Student: The site on this SCP2 domain-containing protein from Bacillaceae mixes greasy helical surface with charged side chains. How can a binder cover the first while satisfying the second? Here are the sequences.

Target: MNVTLLQNGTRLNIARGYLSMVAVDNFLKRINHQPVVRILVPNEPVTVLIRNRKDACYLIFSKDKVEFIKEYNGEIDCELSGEEKMIQSILDGKIRLQEAIKLRHVQIECNYRTMLLLESFFWLQRVEG

Starting binder, a 63-residue minibinder: MTRREIIKEAQEFVKWARKNRGGFSGLREIMADVLWEIENDDDEDILETLFDYLILYRILERA

In silico complex, binder last:
């Protein structure tokens, strides 16, 4: 997916796929300021493939930080797939991951504990108090 | 902490948060779901996750 931005007051065309993951960048900024990562991530990193129809990215949750990686050749712990708008809503904390799965708006492939960790990362990264 | 102690503390947190603390509503919701699951499945990984939520709550409470 691409958005074109022209220099003369219109939007410049940004490389395909990069804009579809802008919610990932916003999520990274929020979650790396929250203690949830340091508390909930196990000693081994958790690697998540997030995919829509055209694009994929990898999130790696480590005790120290959460990273975005476009290219990753290792094993993954979880694959989360769905339409870009729904994935964005999950990353923005607008819908719980478990609800999106229940309503079949997204699909997830991982064990239950990993799903709980991801829901926590996506749902609890908002400031509530 | 023992299994019973972790579950008891989590239950008390959910009860307290439901009554009085809108600021922890997200954690309350998730912990309540985990407590329901642990009643139906004696999985040590779920218990460890529940303990980690209690640690998270204590850190957030002090902030």
């Amino acid at each position: 997916m691409n958005v074109t931005l022209l220099q003369n007051g219109t939007r410049l065309n940004i490389a395909r796929g990069y804009l579809s993951m802008v919610a990932v960048d916003n999520f990274l900024k929020r979650i790396n300021h929250q203690p949830v990562v340091r508390i909930l991530v196990p000693n081994e990193p958790v690697t998540v493939l997030i995919r829509n129809r055209k694009d994929a990215c990898y999130l790696i949750f480590s005790k120290d930080k959460v990273e975005f990686i476009k290219e990753y050749n290792g094993e993954i712990d979880c694959e989360l797939s769905g339409e870009e708008k729904m994935i964005q809503s999950i990353l923005d904390g607008k819908i719980r991951l478990q609800e999106a799965i229940k309503l079949r708006h997204v699909q997830i492939e991982c064990n239950y504990r990993t799903m709980l960790l991801l829901e926590s990362f996506f749902w609890l990264q908002r400031v509530e108090g | 902490m023992t299994r019973r102690e972790i579950i008891k503390e989590a239950q008390e947190f959910v009860k307290w948060a439901r009554k009085n603390r809108g600021g922890f509503s997200g954690l309350r919701e998730i912990m309540a779901d985990v407590l329901w699951e642990i009643e139906n499945d004696d999985d040590e990984d779920i218990l460890e996750t529940l303990f980690d939520y209690l640690i998270l709550y204590r850190i957030l409470e002090r902030a």

Tutor: It needs nonpolar groups to displace water and polar partners for whatever charges it buries. We can follow substitutions in the binder, comparing each variant with the baseline, the best design so far. Every structure and outcome here comes from a prediction model, with nothing measured in an assay.

Student: What happens with methionine in place of Leu27, in helix 2?

Tutor: The variant ranks far worse. Leu27 rests against the target's Leu124, and with methionine the model cannot place the binder reliably. Both are hydrophobic, so leucine's branched, less flexible shape may be what matters.

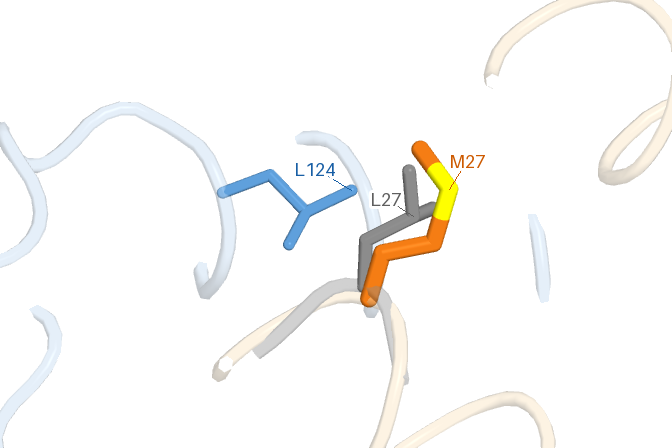
Methionine in place of Leu27 near the target's Leu124, with the old side chain gray, the new one orange and target residues blue. Each close-up shows one of several predicted models, with close polar atoms joined by dashes; the text goes by what most predictions agree on, which may be fewer bonds.

Student: And leucine in place of Asp52, in helix 3?

Tutor: Predicted affinity decreases sharply, and no dependable pose remains. Asp52 only grazes the target's Ile39, Leu40 and Arg113. Leucine might seem suited to the first two, but the negative charge near the arginine is probably worth more.

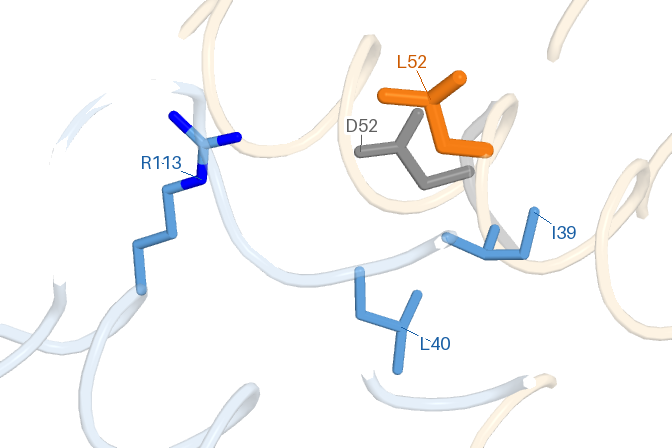
Leucine in place of Asp52, laid onto the baseline pose beside the target's Ile39, Leu40 and Arg113.

Student: What about valine in place of Glu37, leucine in place of Asp45 and tryptophan in place of Ile55?

Tutor: The modelled interface deteriorates badly, leaving the placement uncertain. In the baseline, Glu37 lies against the target's Tyr112, Asp45 forms a salt bridge with its Arg113, and Ile55 brushes its Ile39. Removing acids or adding bulk could each be responsible.

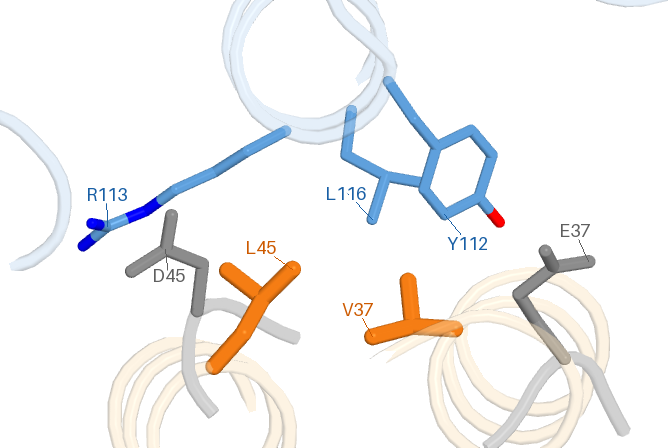
Leucine in place of Asp45 and valine in place of Glu37, overlaid on the baseline pose near the target's Tyr112, Arg113 and Leu116.

Student: Suppose we have lysine in place of Gly23, phenylalanine in place of Val34 and aspartate in place of Glu37.

Tutor: That is much less likely to bind, by the model, which settles on no pose. Gly23 is a loop residue without steady contact, while Val34 meets the target's Leu116. Phenylalanine may crowd that spot, though the shorter acid beside the target's Tyr112 or a stiffer loop could also hurt.

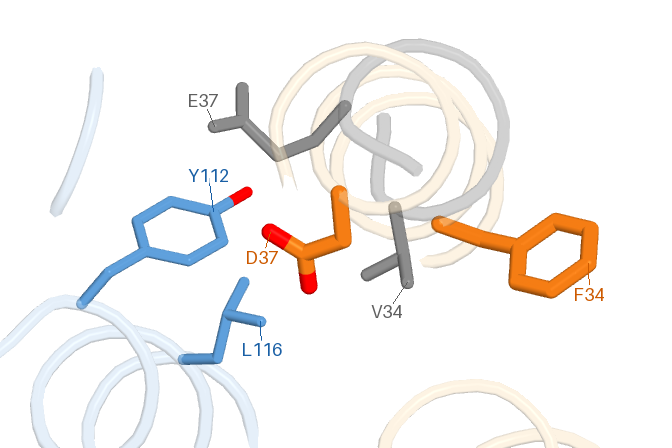
Phenylalanine in place of Val34 and aspartate in place of Glu37, overlaid on the baseline pose by the target's Tyr112 and Leu116.

Student: How does asparagine in place of Thr49, in helix 3, fare?

Tutor: Far worse in the ranking, with no trustworthy pose. Thr49 hydrogen-bonds to the target's Arg113. Asparagine can hydrogen-bond too, but it has a different reach and lacks the methyl group, so polarity alone seems insufficient.

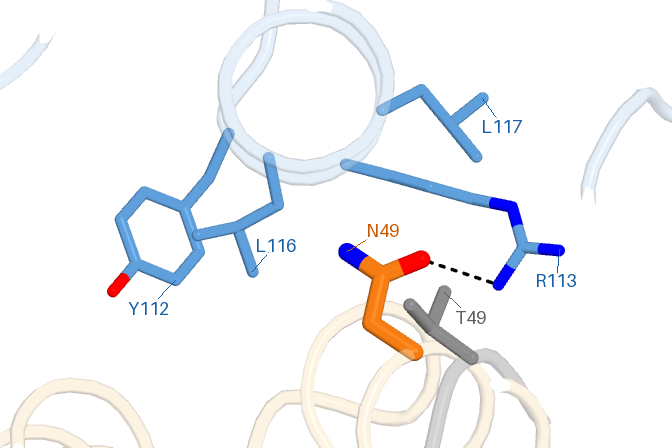
Asparagine in place of Thr49, near the target's Tyr112, Arg113, Leu116 and Leu117.

Student: And glutamate in place of Gly26 with histidine in place of Tyr53?

Tutor: There is a large decrease in predicted affinity, and the docking becomes unreliable. Tyr53 covers the target's Leu40 and hydrogen-bonds to its Ser120, jobs the shorter histidine may not combine. Gly26 skims the target's Trp123 and Leu124, where a charge could also be unwelcome.

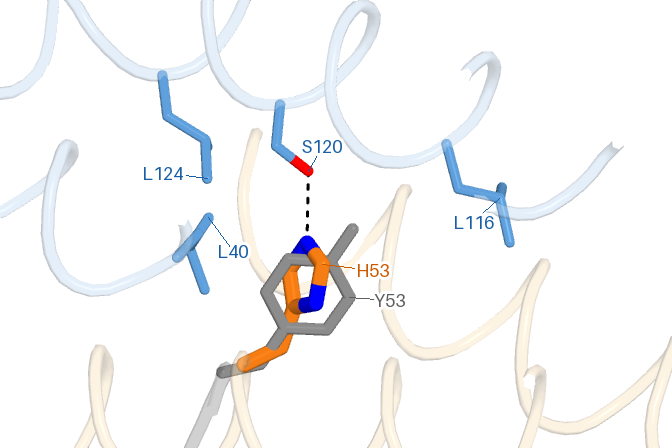
Histidine in place of Tyr53, among the target's Leu40, Leu116, Ser120 and Leu124.

Student: What of lysine in place of Glu37 with alanine in place of Ile59?

Tutor: This ranks better and becomes the baseline. Lysine keeps the contact with the target's Tyr112, so an acid is unnecessary there, and a long side chain may suffice. Alanine only skims the target's Val36 and Ile39, whereas isoleucine leans firmly on Ile39. The binder's Phe24 also reaches the target's Gly129, and its Tyr53 hydrogen-bonds to the backbone of the target's Leu116. Neither substitution can be credited alone.

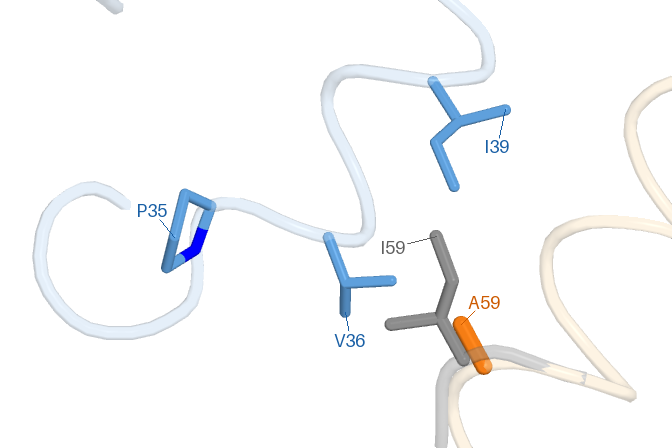
Alanine in place of Ile59, facing the target's Pro35, Val36 and Ile39.

Student: What about lysine in place of Ile30 with tryptophan in place of Asp45?

Tutor: The variant ranks far worse and has no reliable placement. Ile30 sits against the target's Glu119 and Leu124. Lysine might pair with the glutamate, but would bring charge onto greasy surface. Tryptophan also removes the salt bridge from Asp45 to the target's Arg113, so the cause is ambiguous.

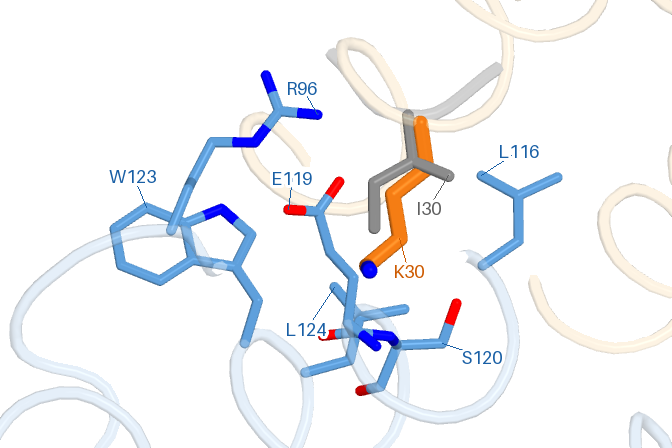
Lysine in place of Ile30, laid onto the baseline pose near the target's Glu119, Trp123 and Leu124.

Student: And lysine in place of Phe24, phenylalanine in place of Glu29 and isoleucine in place of Leu56?

Tutor: The modelled interface deteriorates severely, to the point that the pose is uncertain. In the baseline, Phe24 touches the target's Glu128 and Gly129, Glu29 meets its Arg96 and hydrogen-bonds to its Trp123, and Leu56 covers its Val36 and Leu40. Phenylalanine cannot replace that hydrogen bond, and isoleucine branches differently, but their separate effects are unknown.

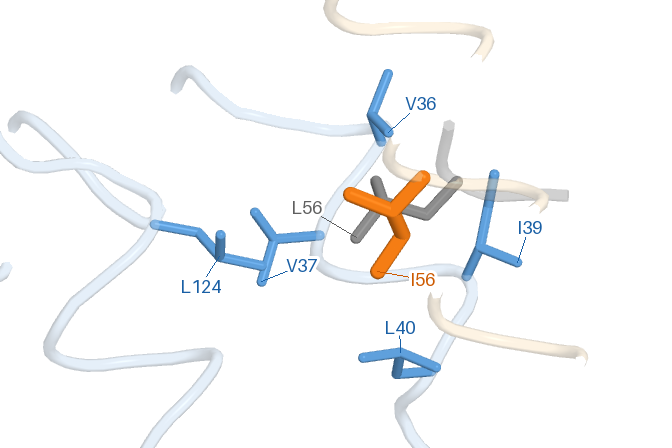
Isoleucine in place of Leu56, beside the target's Val36, Ile39 and Leu40.

Student: What does glutamine in place of Ala63, at the C-terminus, do?

Tutor: Predicted affinity increases, and glutamine is carried forward. Alanine has no steady contact, and glutamine just brushes the target's Pro35. The binder's Leu56 and Leu60 now meet that proline, and Leu56 also reaches the target's Ile39. Yet Asp45 and Asp52 lose salt bridges to the target's Arg113, and Tyr53 loses its hydrogen bond to the target's backbone. Helix 3 may settle better, but the contacts do not clearly explain the gain.

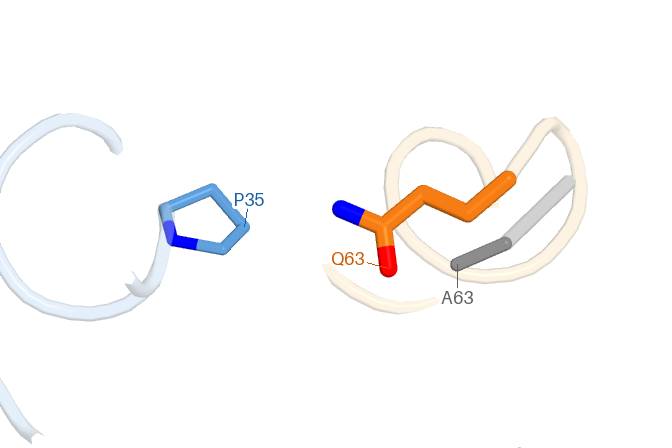
Glutamine in place of Ala63, near the target's Pro35.

Student: How about proline in place of Gly26, leucine in place of Ile30 and asparagine in place of Asp43?

Tutor: It ranks about the same, so the baseline stays. The pose shifts, with proline meeting the target's Leu124, Arg126 and Glu128. Leucine trades the target's Glu119 for its Ser120, and asparagine grazes its Tyr112. Other contacts go, including that of the binder's Val34 with the target's Leu116, so gains and losses may cancel.

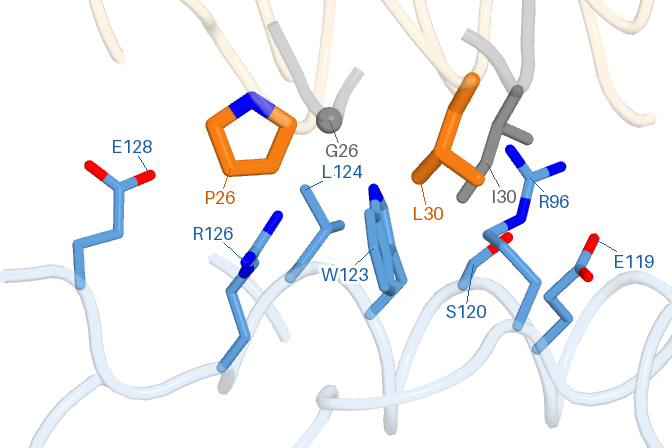
Leucine in place of Ile30 and proline in place of Gly26, by the target's Ser120, Trp123, Leu124, Arg126 and Glu128.

Student: And leucine in place of both Ile30 and Val34, with asparagine in place of Asp43?

Tutor: The modelled interface improves, and all three enter the baseline. Leu30 keeps the target's Glu119, Trp123 and Leu124 while adding its Arg96 and Ser120. Leu34 holds the contact with the target's Leu116, and Asn43, in a loop, now rests on its Tyr112. The binder's Glu29 gains a salt bridge to the target's Arg96, though it loses its hydrogen bond. Leucine suits helices and may fill this surface better, but the previous variant differs at both 26 and 34, so Leu34 is not isolated.

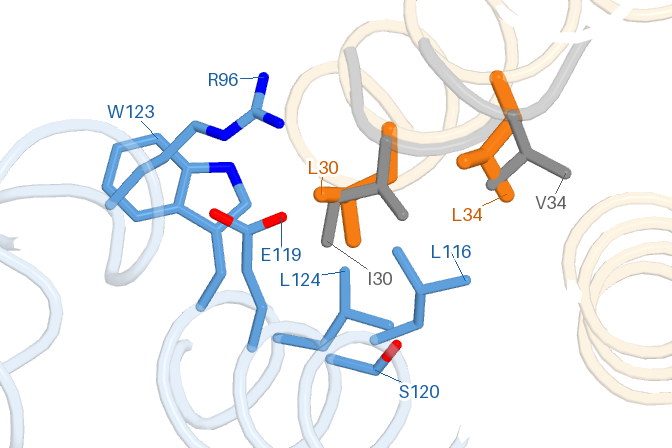
Leucine in place of Ile30 and Val34, against the target's Arg96, Leu116, Trp123 and Leu124.

Student: What happens with aspartate in place of Phe24 and proline in place of Glu48?

Tutor: By the model, it is far less likely to bind. Proline touches the target's Arg113 but cannot keep glutamate's salt bridge, and may distort helix 3. The binder's Thr49 loses its hydrogen bond to that arginine, and Asn43 leaves the target's Tyr112. Aspartate also gives up the faint contact of Phe24 with the target's Glu128, so the blame may be shared.

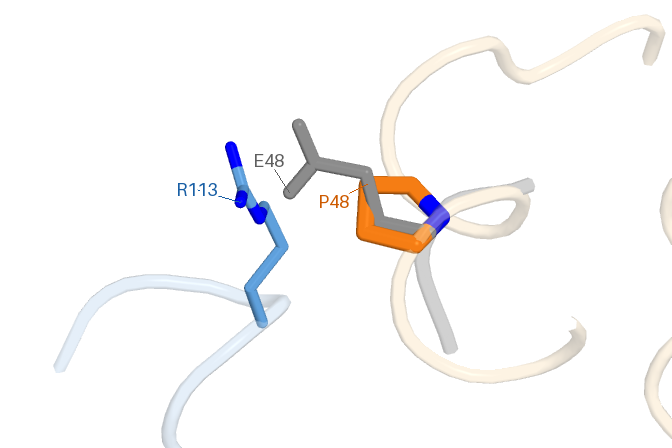
Proline in place of Glu48, beside the target's Arg113.

Student: And glutamate in place of Trp16, with proline in place of both Arg21 and Gly26?

Tutor: Predicted affinity is essentially unchanged, and nothing is kept. Binder positions 16, in helix 1, and 21, in a loop, have no steady contact before or after. Pro26 exchanges glycine's backbone hydrogen bond to the target's Glu128 for contact with its Arg126, perhaps an even trade.

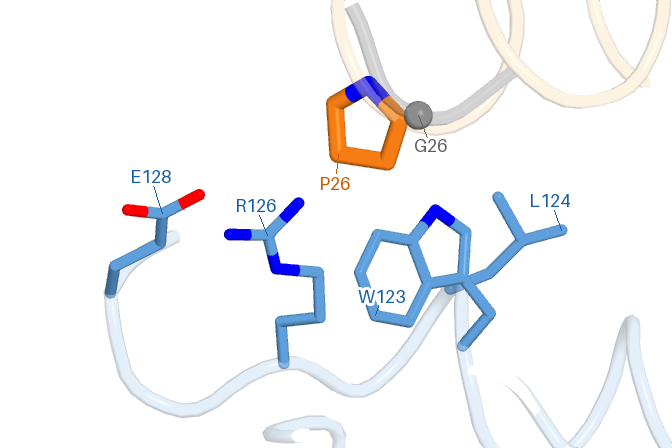
Proline in place of Gly26, near the target's Trp123, Leu124, Arg126 and Glu128.

Student: What about threonine in place of Ser25 with proline in place of Gly26?

Tutor: The ranking hardly moves, and the baseline stands. Threonine, like serine, only skims the target's Glu128. Proline rests on that glutamate, and the binder's Phe24 takes over the backbone hydrogen bond. Proline is often tolerated at the start of a helix, which may apply here.

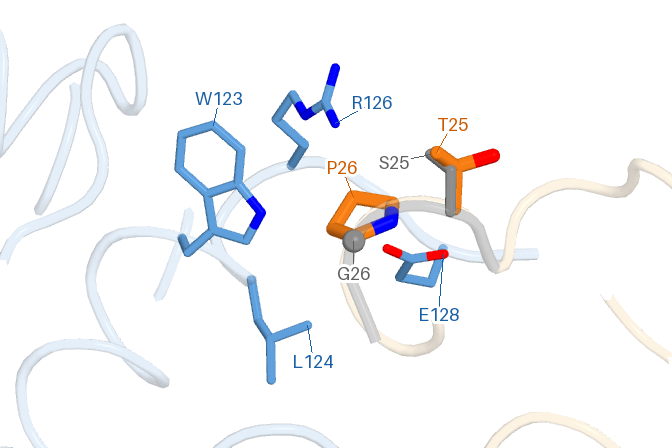
Proline in place of Gly26 and threonine in place of Ser25, near the target's Arg126 and Glu128.

Student: And arginine in place of Gln11, glutamate in place of Phe51 and lysine in place of Arg62?

Tutor: The modelled interface holds level, so these are not adopted. None of these positions, in helices 1 and 3, steadily touches the target with either side chain, which probably explains the indifference.

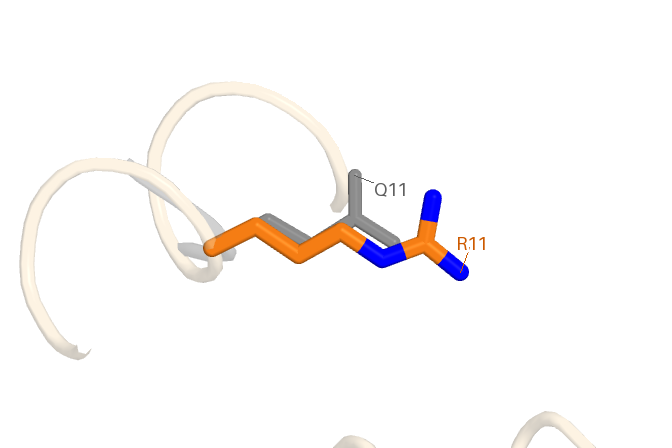
Arginine in place of Gln11, with no target residue close enough to draw.

Student: What of isoleucine in place of Ser25, aspartate in place of Thr49 and valine in place of Asp52?

Tutor: Predicted affinity decreases steeply, and the pose is no longer dependable. In the baseline, Ser25 grazes the target's Glu128, Thr49 hydrogen-bonds to its Arg113 and touches its Leu116, and Asp52 forms a salt bridge with that arginine. Moving the acid to 49 apparently does not compensate. This agrees with the single substitutions at 49 and 52, though isoleucine may contribute.

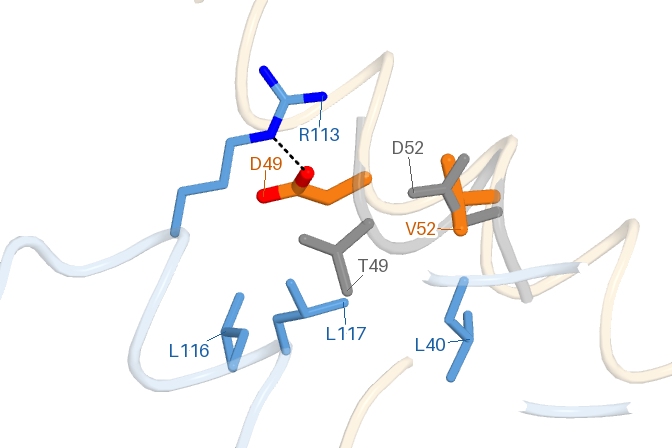
Aspartate in place of Thr49 and valine in place of Asp52, near the target's Leu40, Arg113, Leu116 and Leu117.

Student: Which design is best overall?

Tutor: The one carrying Leu30, Leu34, Lys37, Asn43, Ala59 and Gln63. It ranks far better than the start, and its predicted interface is confident.

Its sequence: MTRREIIKEAQEFVKWARKNRGGFSGLRELMADLLWKIENDDNEDILETLFDYLILYRALERQ

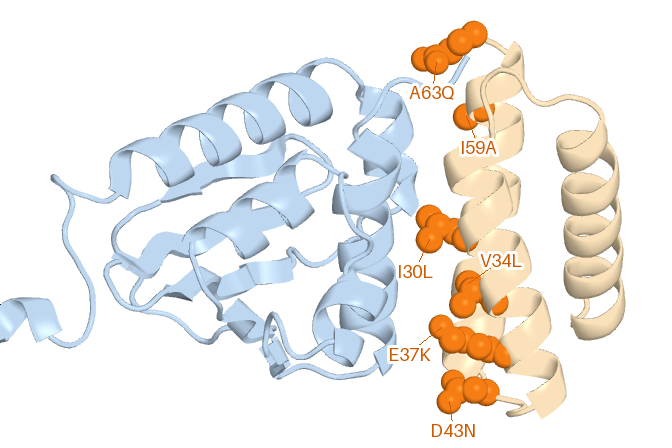
The final complex, with the target pale blue, the binder pale orange and side chains that differ from the start as orange spheres.

Student: So what does this target want from a binder?

Tutor: The predictions favor a hydrophobic centre with well-placed polar partners around it. In helix 2, leucines at 27, 30 and 34 cover the target's Leu124, Trp123 and Leu116, while Glu29 and Asp33 pair with its Arg96. In helix 3, Tyr53, Leu56 and Leu60 cover the target's Leu40 and Val36, with the tyrosine hydrogen-bonding to its Ser120. The target's Arg113 is best met by acids at 48 and 52 and threonine at 49.

Single substitutions give the firmest guidance: the model favors glutamine at 63 and disfavors methionine at 27, asparagine at 49 and leucine at 52. Combined substitutions suggest, less certainly, avoiding charge at 30, an aromatic ring at 34, proline at 48 and greasy replacements for the acids around the target's Arg113.